A binder for this site on LptC, the periplasmic protein of the LPS export ABC transporter from an unclassified Leptospira, faced a mixed surface: β-strands carrying aromatic and aliphatic side chains, interspersed with charged and polar groups. It had to cover the greasy parts without stranding the rest. All structures and outcomes here were computed, and none was tested by experiment.

Target: MKYNISIFVFLLLGTILIQCKKNNTLRIDSERESGSQISLRNFVRTSYQIDGKKEWILKAEESFIFPKEDRTIFYNLNFTQFENDKVSSKLTGKRGEVNNTTKILTLEGDIFLITPDQKSLKTESLTYSIDKEELTTDDEVLIYSSGTTIAGKGLRAKKALNEFTVIKPSAITRGGENPFKKE

Starting 70-residue minibinder: LPEELRIPLQPNPRAERRPDLRPKTEYDGADLSEAELDALFAVADEADDKAVDLVINILNGADEWGKANS

Predicted structure:
Amino acid sequence: MKYNISIFVFLLLGTILIQCKKNNTLRIDSERESGSQISLRNFVRTSYQIDGKKEWILKAEESFIFPKEDRTIFYNLNFTQFENDKVSSKLTGKRGEVNNTTKILTLEGDIFLITPDQKSLKTESLTYSIDKEELTTDDEVLIYSSGTTIAGKGLRAKKALNEFTVIKPSAITRGGENPFKKE
Amino acid sequence: LPEELRIPLQPNPRAERRPDLRPKTEYDGADLSEAELDALFAVADEADDKAVDLVINILNGADEWGKANS
């Protein structure tokens, strides 16, 4: 008993010291994306407001940067927004790609956005034009918002028109799922 | 059901309150050369942030639409 407690405390202290280390982003070979000039595992980028509060964090299991093509690819991304040091949204997906020449962001695979106030969006793909401020998908989309469900095949949002369109809506219901329960 | 459902966007207060001047993003990890860091920070890292802000405008629009049509 006494030795087991002492061993546990020692192991716990070792674990704490490891957890105090810097971000463990590691440089790797381009296993998934041939020709990447910069290939990283456990990628993390953090953006801050001018007052030093966090604005967002982008995490990915792998990141591949192609400087000559102005492209970056992220795998298994987790993007978190903050407002006053509180999480205001979380986005997850299997793959993201940004092209700085075309100003297009493409998200693919189990795209899921959730907010703390019972709002969520789920789809298989999203394409965002930075210059046009337009968001589209041709895939099934499921929107949950405070008890309202809107499902359809296709979504287009145009900030300049101050509207979005659900193409081929397939369901509209009231009586929402709790947004803190995973779908 | 209609062939299309059109809904007004609603603002995201977080995006409306942010100043235009933001500090640079930080990278804290594996050592990169100066040229590699320049390439990393040349990527349009605001794309995910702006895309999510527009999705939140969609979600806020769906919320207001649901209240008006319930």
């Amino acid at each position: 008993m006494k030795y087991n407690i002492s061993i546990f405390v020692f192991l716990l202290l070792g674990t704490i010291l490891i957890q105090c280390k810097k971000n463990n982003t590691l440089r790797i070979d381009s296993e998934r994306e041939s020709g990447s000039q910069i290939s990283l595992r456990n990628f993390v980028r953090t953006s801050y407001q001018i007052d030093g509060k966090k604005e967002w964090i982008l995490k990915a299991e792998e990141s591949f940067i192609f400087p000559k093509e102005d492209r970056t690819i992220f795998y298994n991304l987790n993007f978190t927004q903050f407002e006053n040091d509180k999480v205001s949204s979380k986005l997850t997906g299997k793959r993201g790609e940004v092209n700085n020449t075309t100003k297009i962001l493409t998200l693919e695979g189990d795209i899921f956005l959730i907010t703390p106030d019972q709002k969520s969006l789920k789809t298989e793909s999203l394409t965002y034009s930075i210059d046009k401020e337009e968001l589209t998908t041709d895939d099934e989309v499921l929107i949950y918002s405070s008890g309202t469900t809107i499902a359809g095949k296709g979504l287009r949002a145009k900030k300049a028109l101050n509207e979005f369109t659900v193409i081929k809506p397939s369901a509209i219901t009231r009586g929402g799922e709790n947004p803190f329960k995973k779908e | 059901l209609p062939e299309e459902l059109r809904i007004p966007l609603q603002p995201n207060p977080r995006a409306e309150r942010r100043p235009d001047l933001r500090p640079k993003t930080e990278y804290d990890g594996a050592d990169l050369s100066e040229a590699e860091l320049d390439a990393l920070f040349a990527v349009a890292d605001e794309a995910d942030d702006k895309a999510v802000d527009l999705v939140i405008n969609i979600l806020n629009g769906a919320d207001e639409w649901g209240k008006a049509n319930s």

Each mutant was compared with the parent sequence, meaning the best design up to that point.

## Position 55

Swapping V to F at position 55 made the modelled interaction far weaker. On the binder's helix, valine had packed against target L113, L121 and L135. The binder now sat differently, with phenylalanine against another patch, including target F74, F79 and L91. The ring was probably too large for the original site.

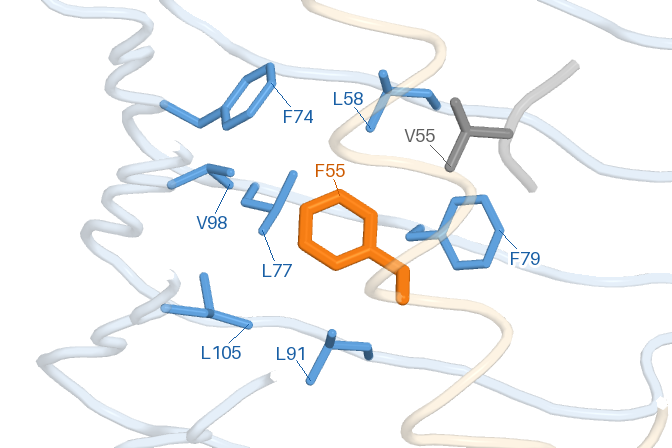
V to F at position 55 near target F74, F79 and L91, with the old binder overlaid on the new pose (old side chain gray, new orange, target residues blue). Dashes in these pictures mark polar contacts in a single prediction; the description keeps to bonds found in a majority of the models.

## Position 24

With K to E at position 24, the mutant outperformed the parent sequence in silico and replaced it. Lysine, in the binder's second strand, had made no lasting contact. Glutamate packed on target Y48 and formed a backbone hydrogen bond with target T46, previously the partner of binder E26. This suggested a shift in strand pairing, though the contacts did not explain why glutamate encouraged it.

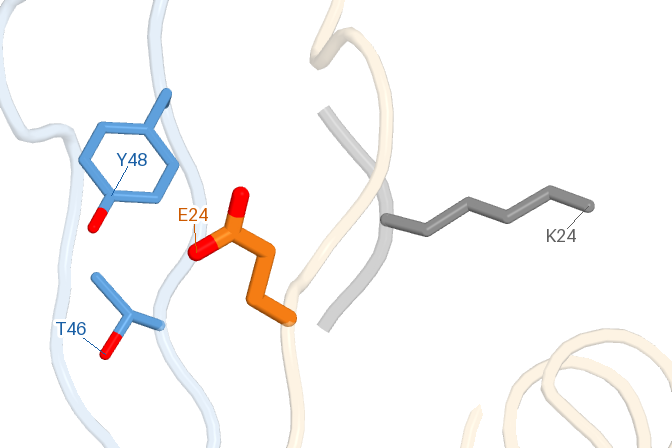
K to E at position 24 beside target T46 and Y48, with the old binder overlaid on the new pose.

## Positions 22, 28 and 63

The swaps R to I at position 22, D to E at 28 and D to E at 63 strengthened the modelled interaction, and all were carried forward. Arginine had only grazed target Y48, whereas isoleucine, which suits strands, paired with its backbone and packed on target I50. The longer acid at loop position 28 added a salt bridge to target R41. In the helix, E63 kept the bridge to target K119 and gained a hydrogen bond to target S146. No single swap could be credited.

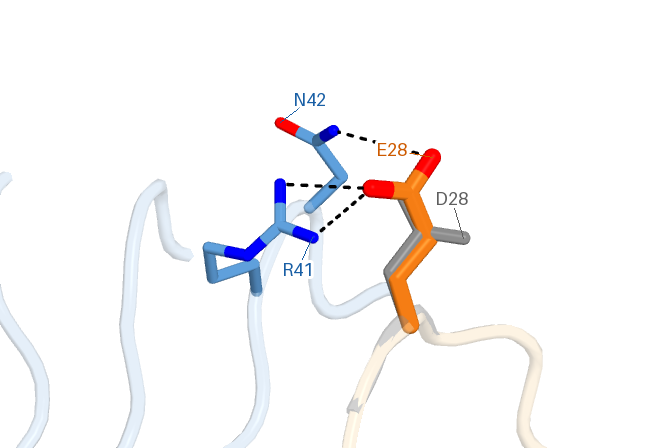
D to E at position 28 with target R41 and N42.

## Position 30

Changing A to M at position 30 left predicted binding about the same, and the parent sequence stayed. This loop residue traded a backbone hydrogen bond with target S39 for packing on target I16 and I38, and the effects may have cancelled.

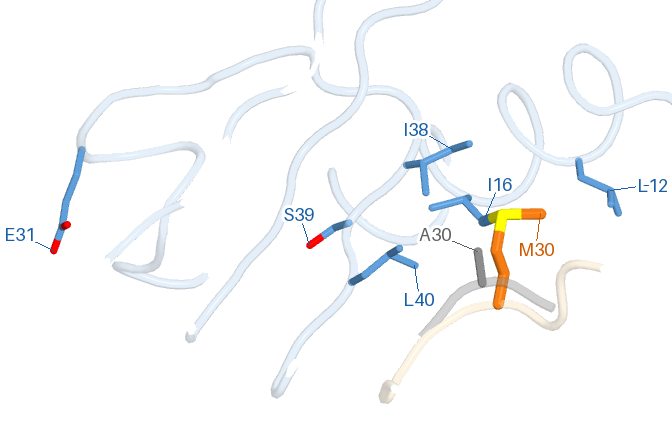
A to M at position 30 near target I16, I38 and S39.

## Positions 46, 48 and 51

A mutant combining E to D at position 46, D to N at 48 and A to V at 51 matched the parent sequence in silico and was not kept. The first two helix positions still touched target I130 and F79, respectively. Valine added target L105 to alanine's contact with target Y128, while binder L54 lost target L135.

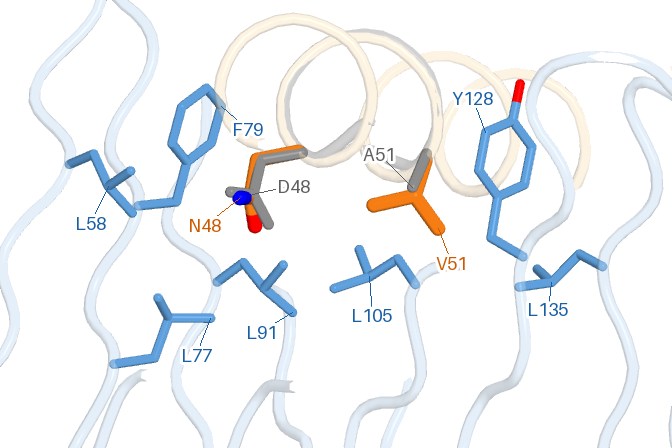
D to N at position 48 and A to V at 51 near target F79, L105 and Y128.

## Position 28

Predicted binding held level after E to Q at position 28, so glutamate remained. Glutamine gave up the salt bridge with target R41 but preserved the backbone pairing and packing there, plus a hydrogen bond to target N42. The charge therefore seemed dispensable.

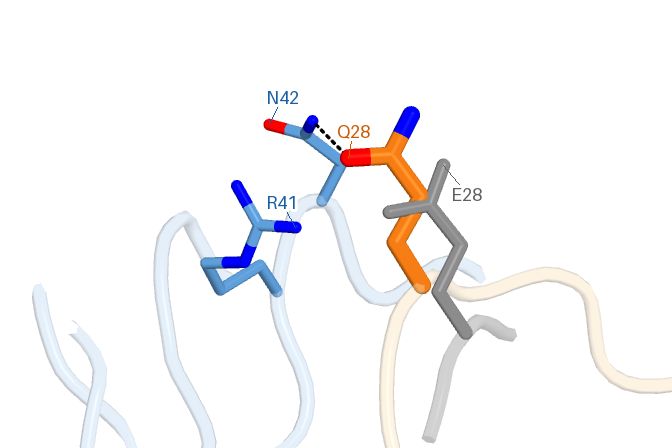
E to Q at position 28 beside target R41 and N42.

## Positions 51, 53 and 66

Carrying A to V at position 51, D to S at 53 and G to E at 66, this mutant underperformed in silico. Valine again reached target L105, serine retained the hydrogen bond to target Q81, and glutamate engaged target T148 and R174, which glycine had scarcely reached. However, the binder's N-terminus lost contact with target K168 and P169. Since V51 had been tolerated earlier, the other swaps were likelier culprits, though neither was isolated.

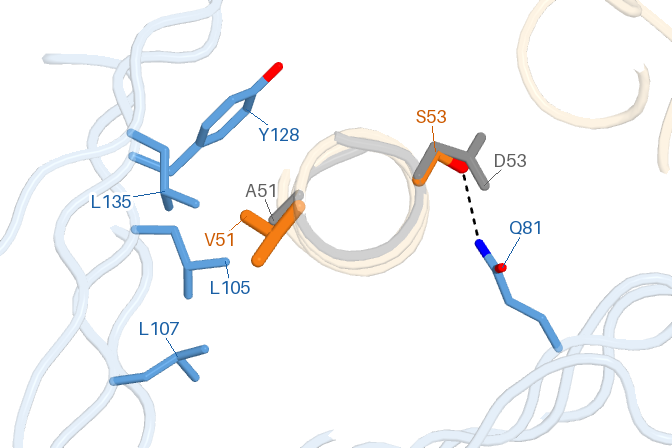
A to V at position 51 and D to S at 53 near target Q81, L105 and Y128.

## Position 40

The swap L to F at position 40 made little difference in silico and was dropped. Leucine had rested on target I65. The ring also reached target I38 and P67, and its backbone hydrogen-bonded to target N100. This part of the helix apparently had room for bulk without rewarding it.

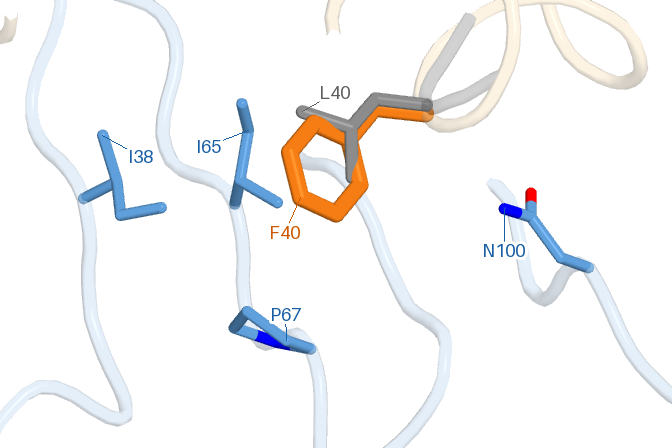
L to F at position 40 among target I38, I65, P67 and N100.

## Positions 24, 27 and 63

Together, E to K at position 24, Y to A at 27 and E to D at 63 left the modelled interaction essentially unchanged, and none was adopted. Lysine now held the backbone bond to target T46, so that pairing did not require glutamate. Alanine still touched target L40 and F43, and aspartate kept the bonds to target K119 and S146.

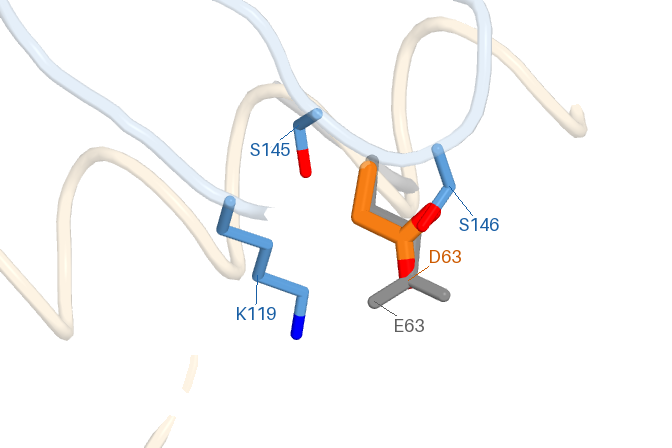
E to D at position 63 near target K119, S145 and S146.

## Positions 9, 50 and 59

With L to Q at position 9, K to F at 50 and L to Q at 59, the binder was predicted to bind much more weakly. Loop residue Q9 still lay along target N162 to F164 and added hydrogen bonds. In the helix, F50 stayed on target Y128, and Q59 on target K119 and S120. The binder's N-terminal segment lost its links to target K168 and, through R6, target E163. Replacing leucines with polar amides may have cost hydrophobic burial, but the contacts did not single out a cause.

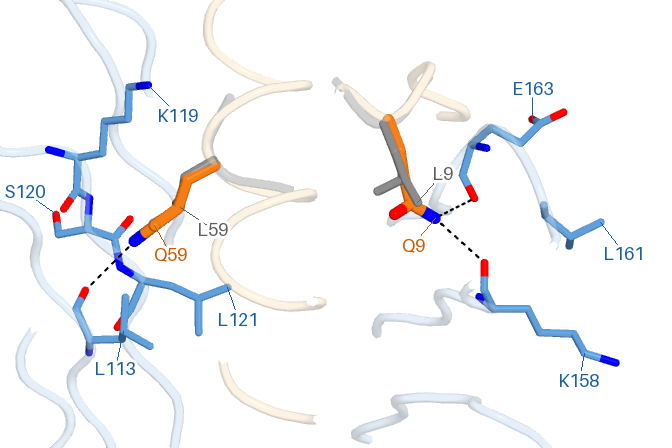
L to Q at positions 9 and 59 near target K119, S120, K158 and E163.

## Positions 37, 55 and 62

The modelled interaction got far weaker with L to Y at position 37, V to L at 55 and A to R at 62. The binder docked differently, and helix positions 37 and 62, previously in faint contact, had no stable partners. Leucine 55 left valine's site for target F79, L91 and L105. The resemblance to the phenylalanine mutant suggested crowding at 55, although the other swaps could have contributed.

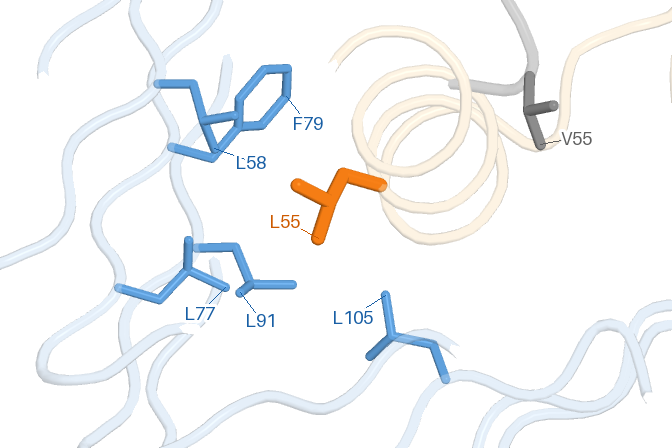
V to L at position 55 near target F79, L91 and L105, with the old binder overlaid on the new pose.

## Positions 5, 24 and 40

A mutant with L to F at position 5, E to L at 24 and L to P at 40 performed on a par with the parent sequence in silico and was set aside. In the first strand, phenylalanine added target P169 to leucine's contacts with target I150 and I172. Leucine 24 preserved the pairing with target T46, and proline, usually awkward in a helix, still touched target I65.

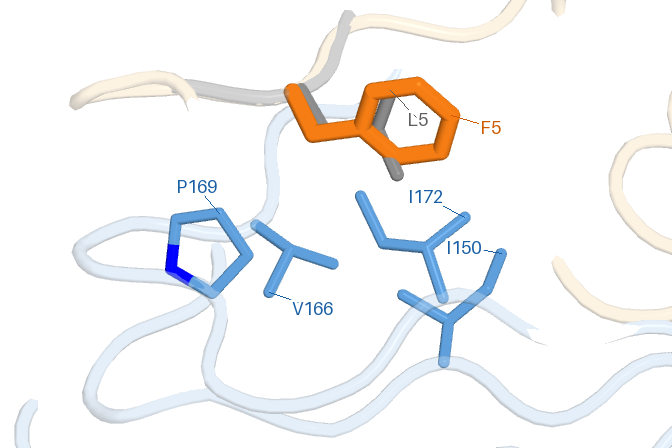
L to F at position 5 among target I150, V166, P169 and I172.

## Position 8

Swapping P to K at position 8 had no clear effect on predicted binding, so proline stayed. Both residues merely brushed target N162 to F164, and the new positive charge formed no bridge to target E163.

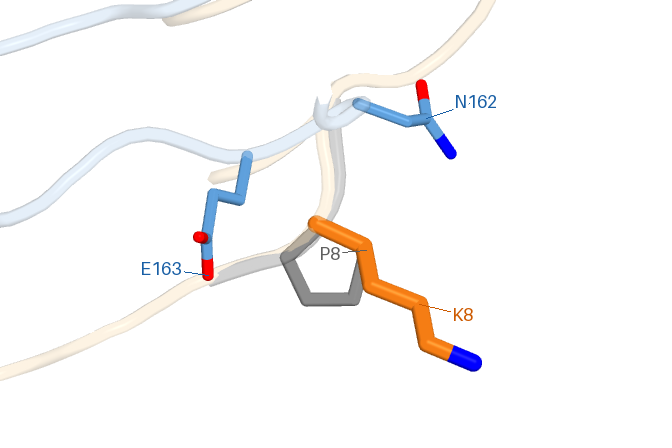
P to K at position 8 beside target N162 and E163.

## Positions 41, 44 and 54

After F to Y at position 41, A to L at 44 and L to I at 54, the mutant was predicted to bind more weakly. Phenylalanine had nestled among target L40, F43, R45, I65, T72 and F74, but tyrosine only skimmed R45. Leucine 44 moved from alanine's site on target F74 and V98 to target F43 and R45, and isoleucine 54 lost target A157. A hydroxyl or extra bulk may have disrupted this snug helix face, but the swaps were not separated.

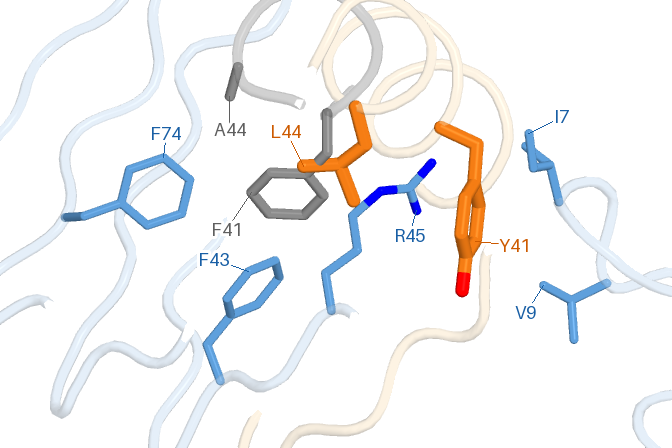
F to Y at position 41 and A to L at 44 near target F43, R45 and F74, with the old binder overlaid on the new pose.

## Position 9

The modelled interaction neither strengthened nor weakened with L to F at position 9, which was not retained. The ring preserved leucine's packing on target N162 to F164 and its backbone bond to N162, suggesting that either hydrophobic residue sufficed.

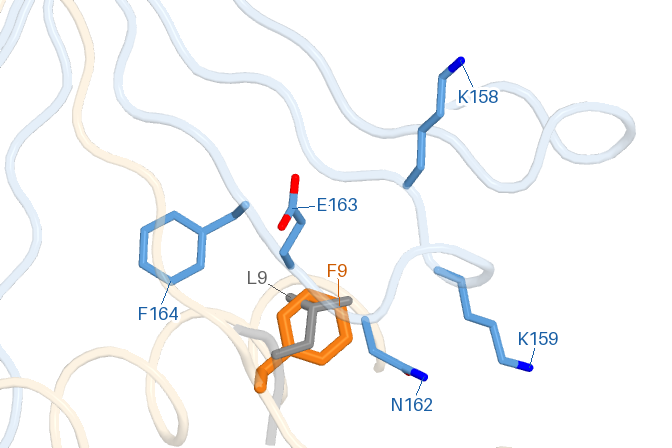
L to F at position 9 beside target N162, E163 and F164.

## Position 50

Exchanging K to R at position 50 gave a tie in silico, leaving the parent sequence in place. Both long, basic side chains lay against target Y128. Binder I22 lost its packing on target I50 at no evident cost.

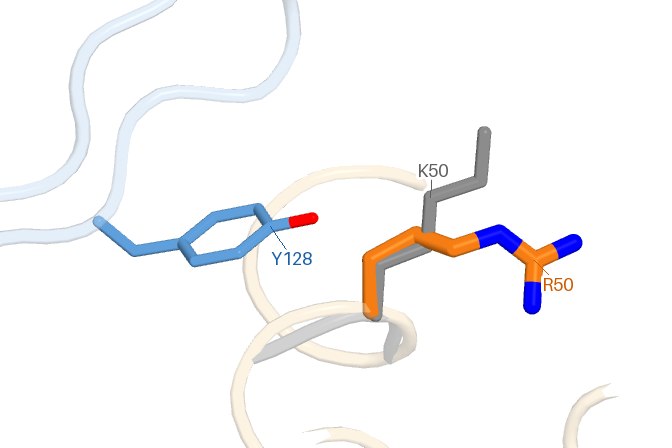
K to R at position 50 against target Y128.

## Position 26

Predicted binding was much the same with E to D at position 26, and the swap was not kept. This strand residue paired with target V44 through its backbone, which a shorter side chain could do equally well.

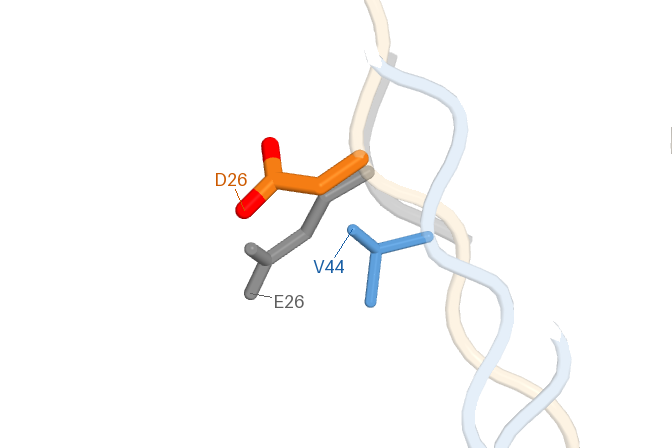
E to D at position 26 beside target V44.

## What the predictions favored

The best design was the third mutant, carrying R to I at position 22, K to E at 24, and D to E at 28 and 63. It far outperformed the starting design in silico, and its interface was predicted with confidence.

Final sequence: LPEELRIPLQPNPRAERRPDLIPETEYEGADLSEAELDALFAVADEADDKAVDLVINILNGAEEWGKANS

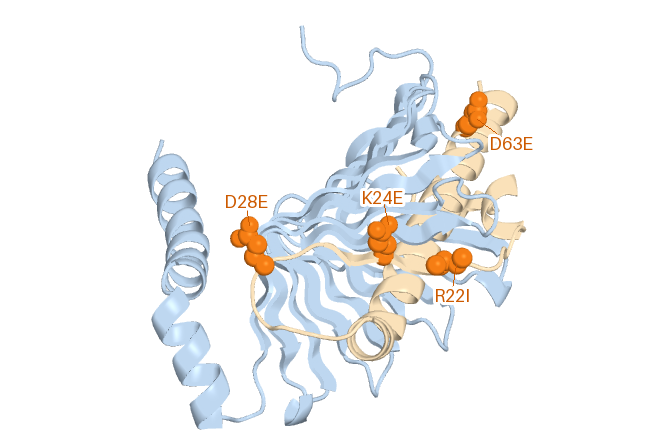
The final complex, with the target pale blue, the binder pale orange and side chains that differ from the start as orange spheres.

The predictions favored backbone pairing on both flanks of a hydrophobic helix face. Binder positions 3 to 9 ran along target N162 to K168, with leucine or phenylalanine acceptable at 5 and 9. Positions 22 to 30 followed target S39 to Y48, where main-chain bonds seemed to matter more than charge. At 63, either acid could pair with target K119.

On the helix, the models favored a compact valine at 55 against target L113, L121 and L135. Keeping F41, a small residue at 44 and leucines at 54 and 59 also looked prudent, though that evidence came from combined swaps. The clearest thing to avoid was bulk at 55, followed less certainly by polar replacements at 9, 41 and 59. Extra contacts at 30, 40 or 51 brought no predicted gain.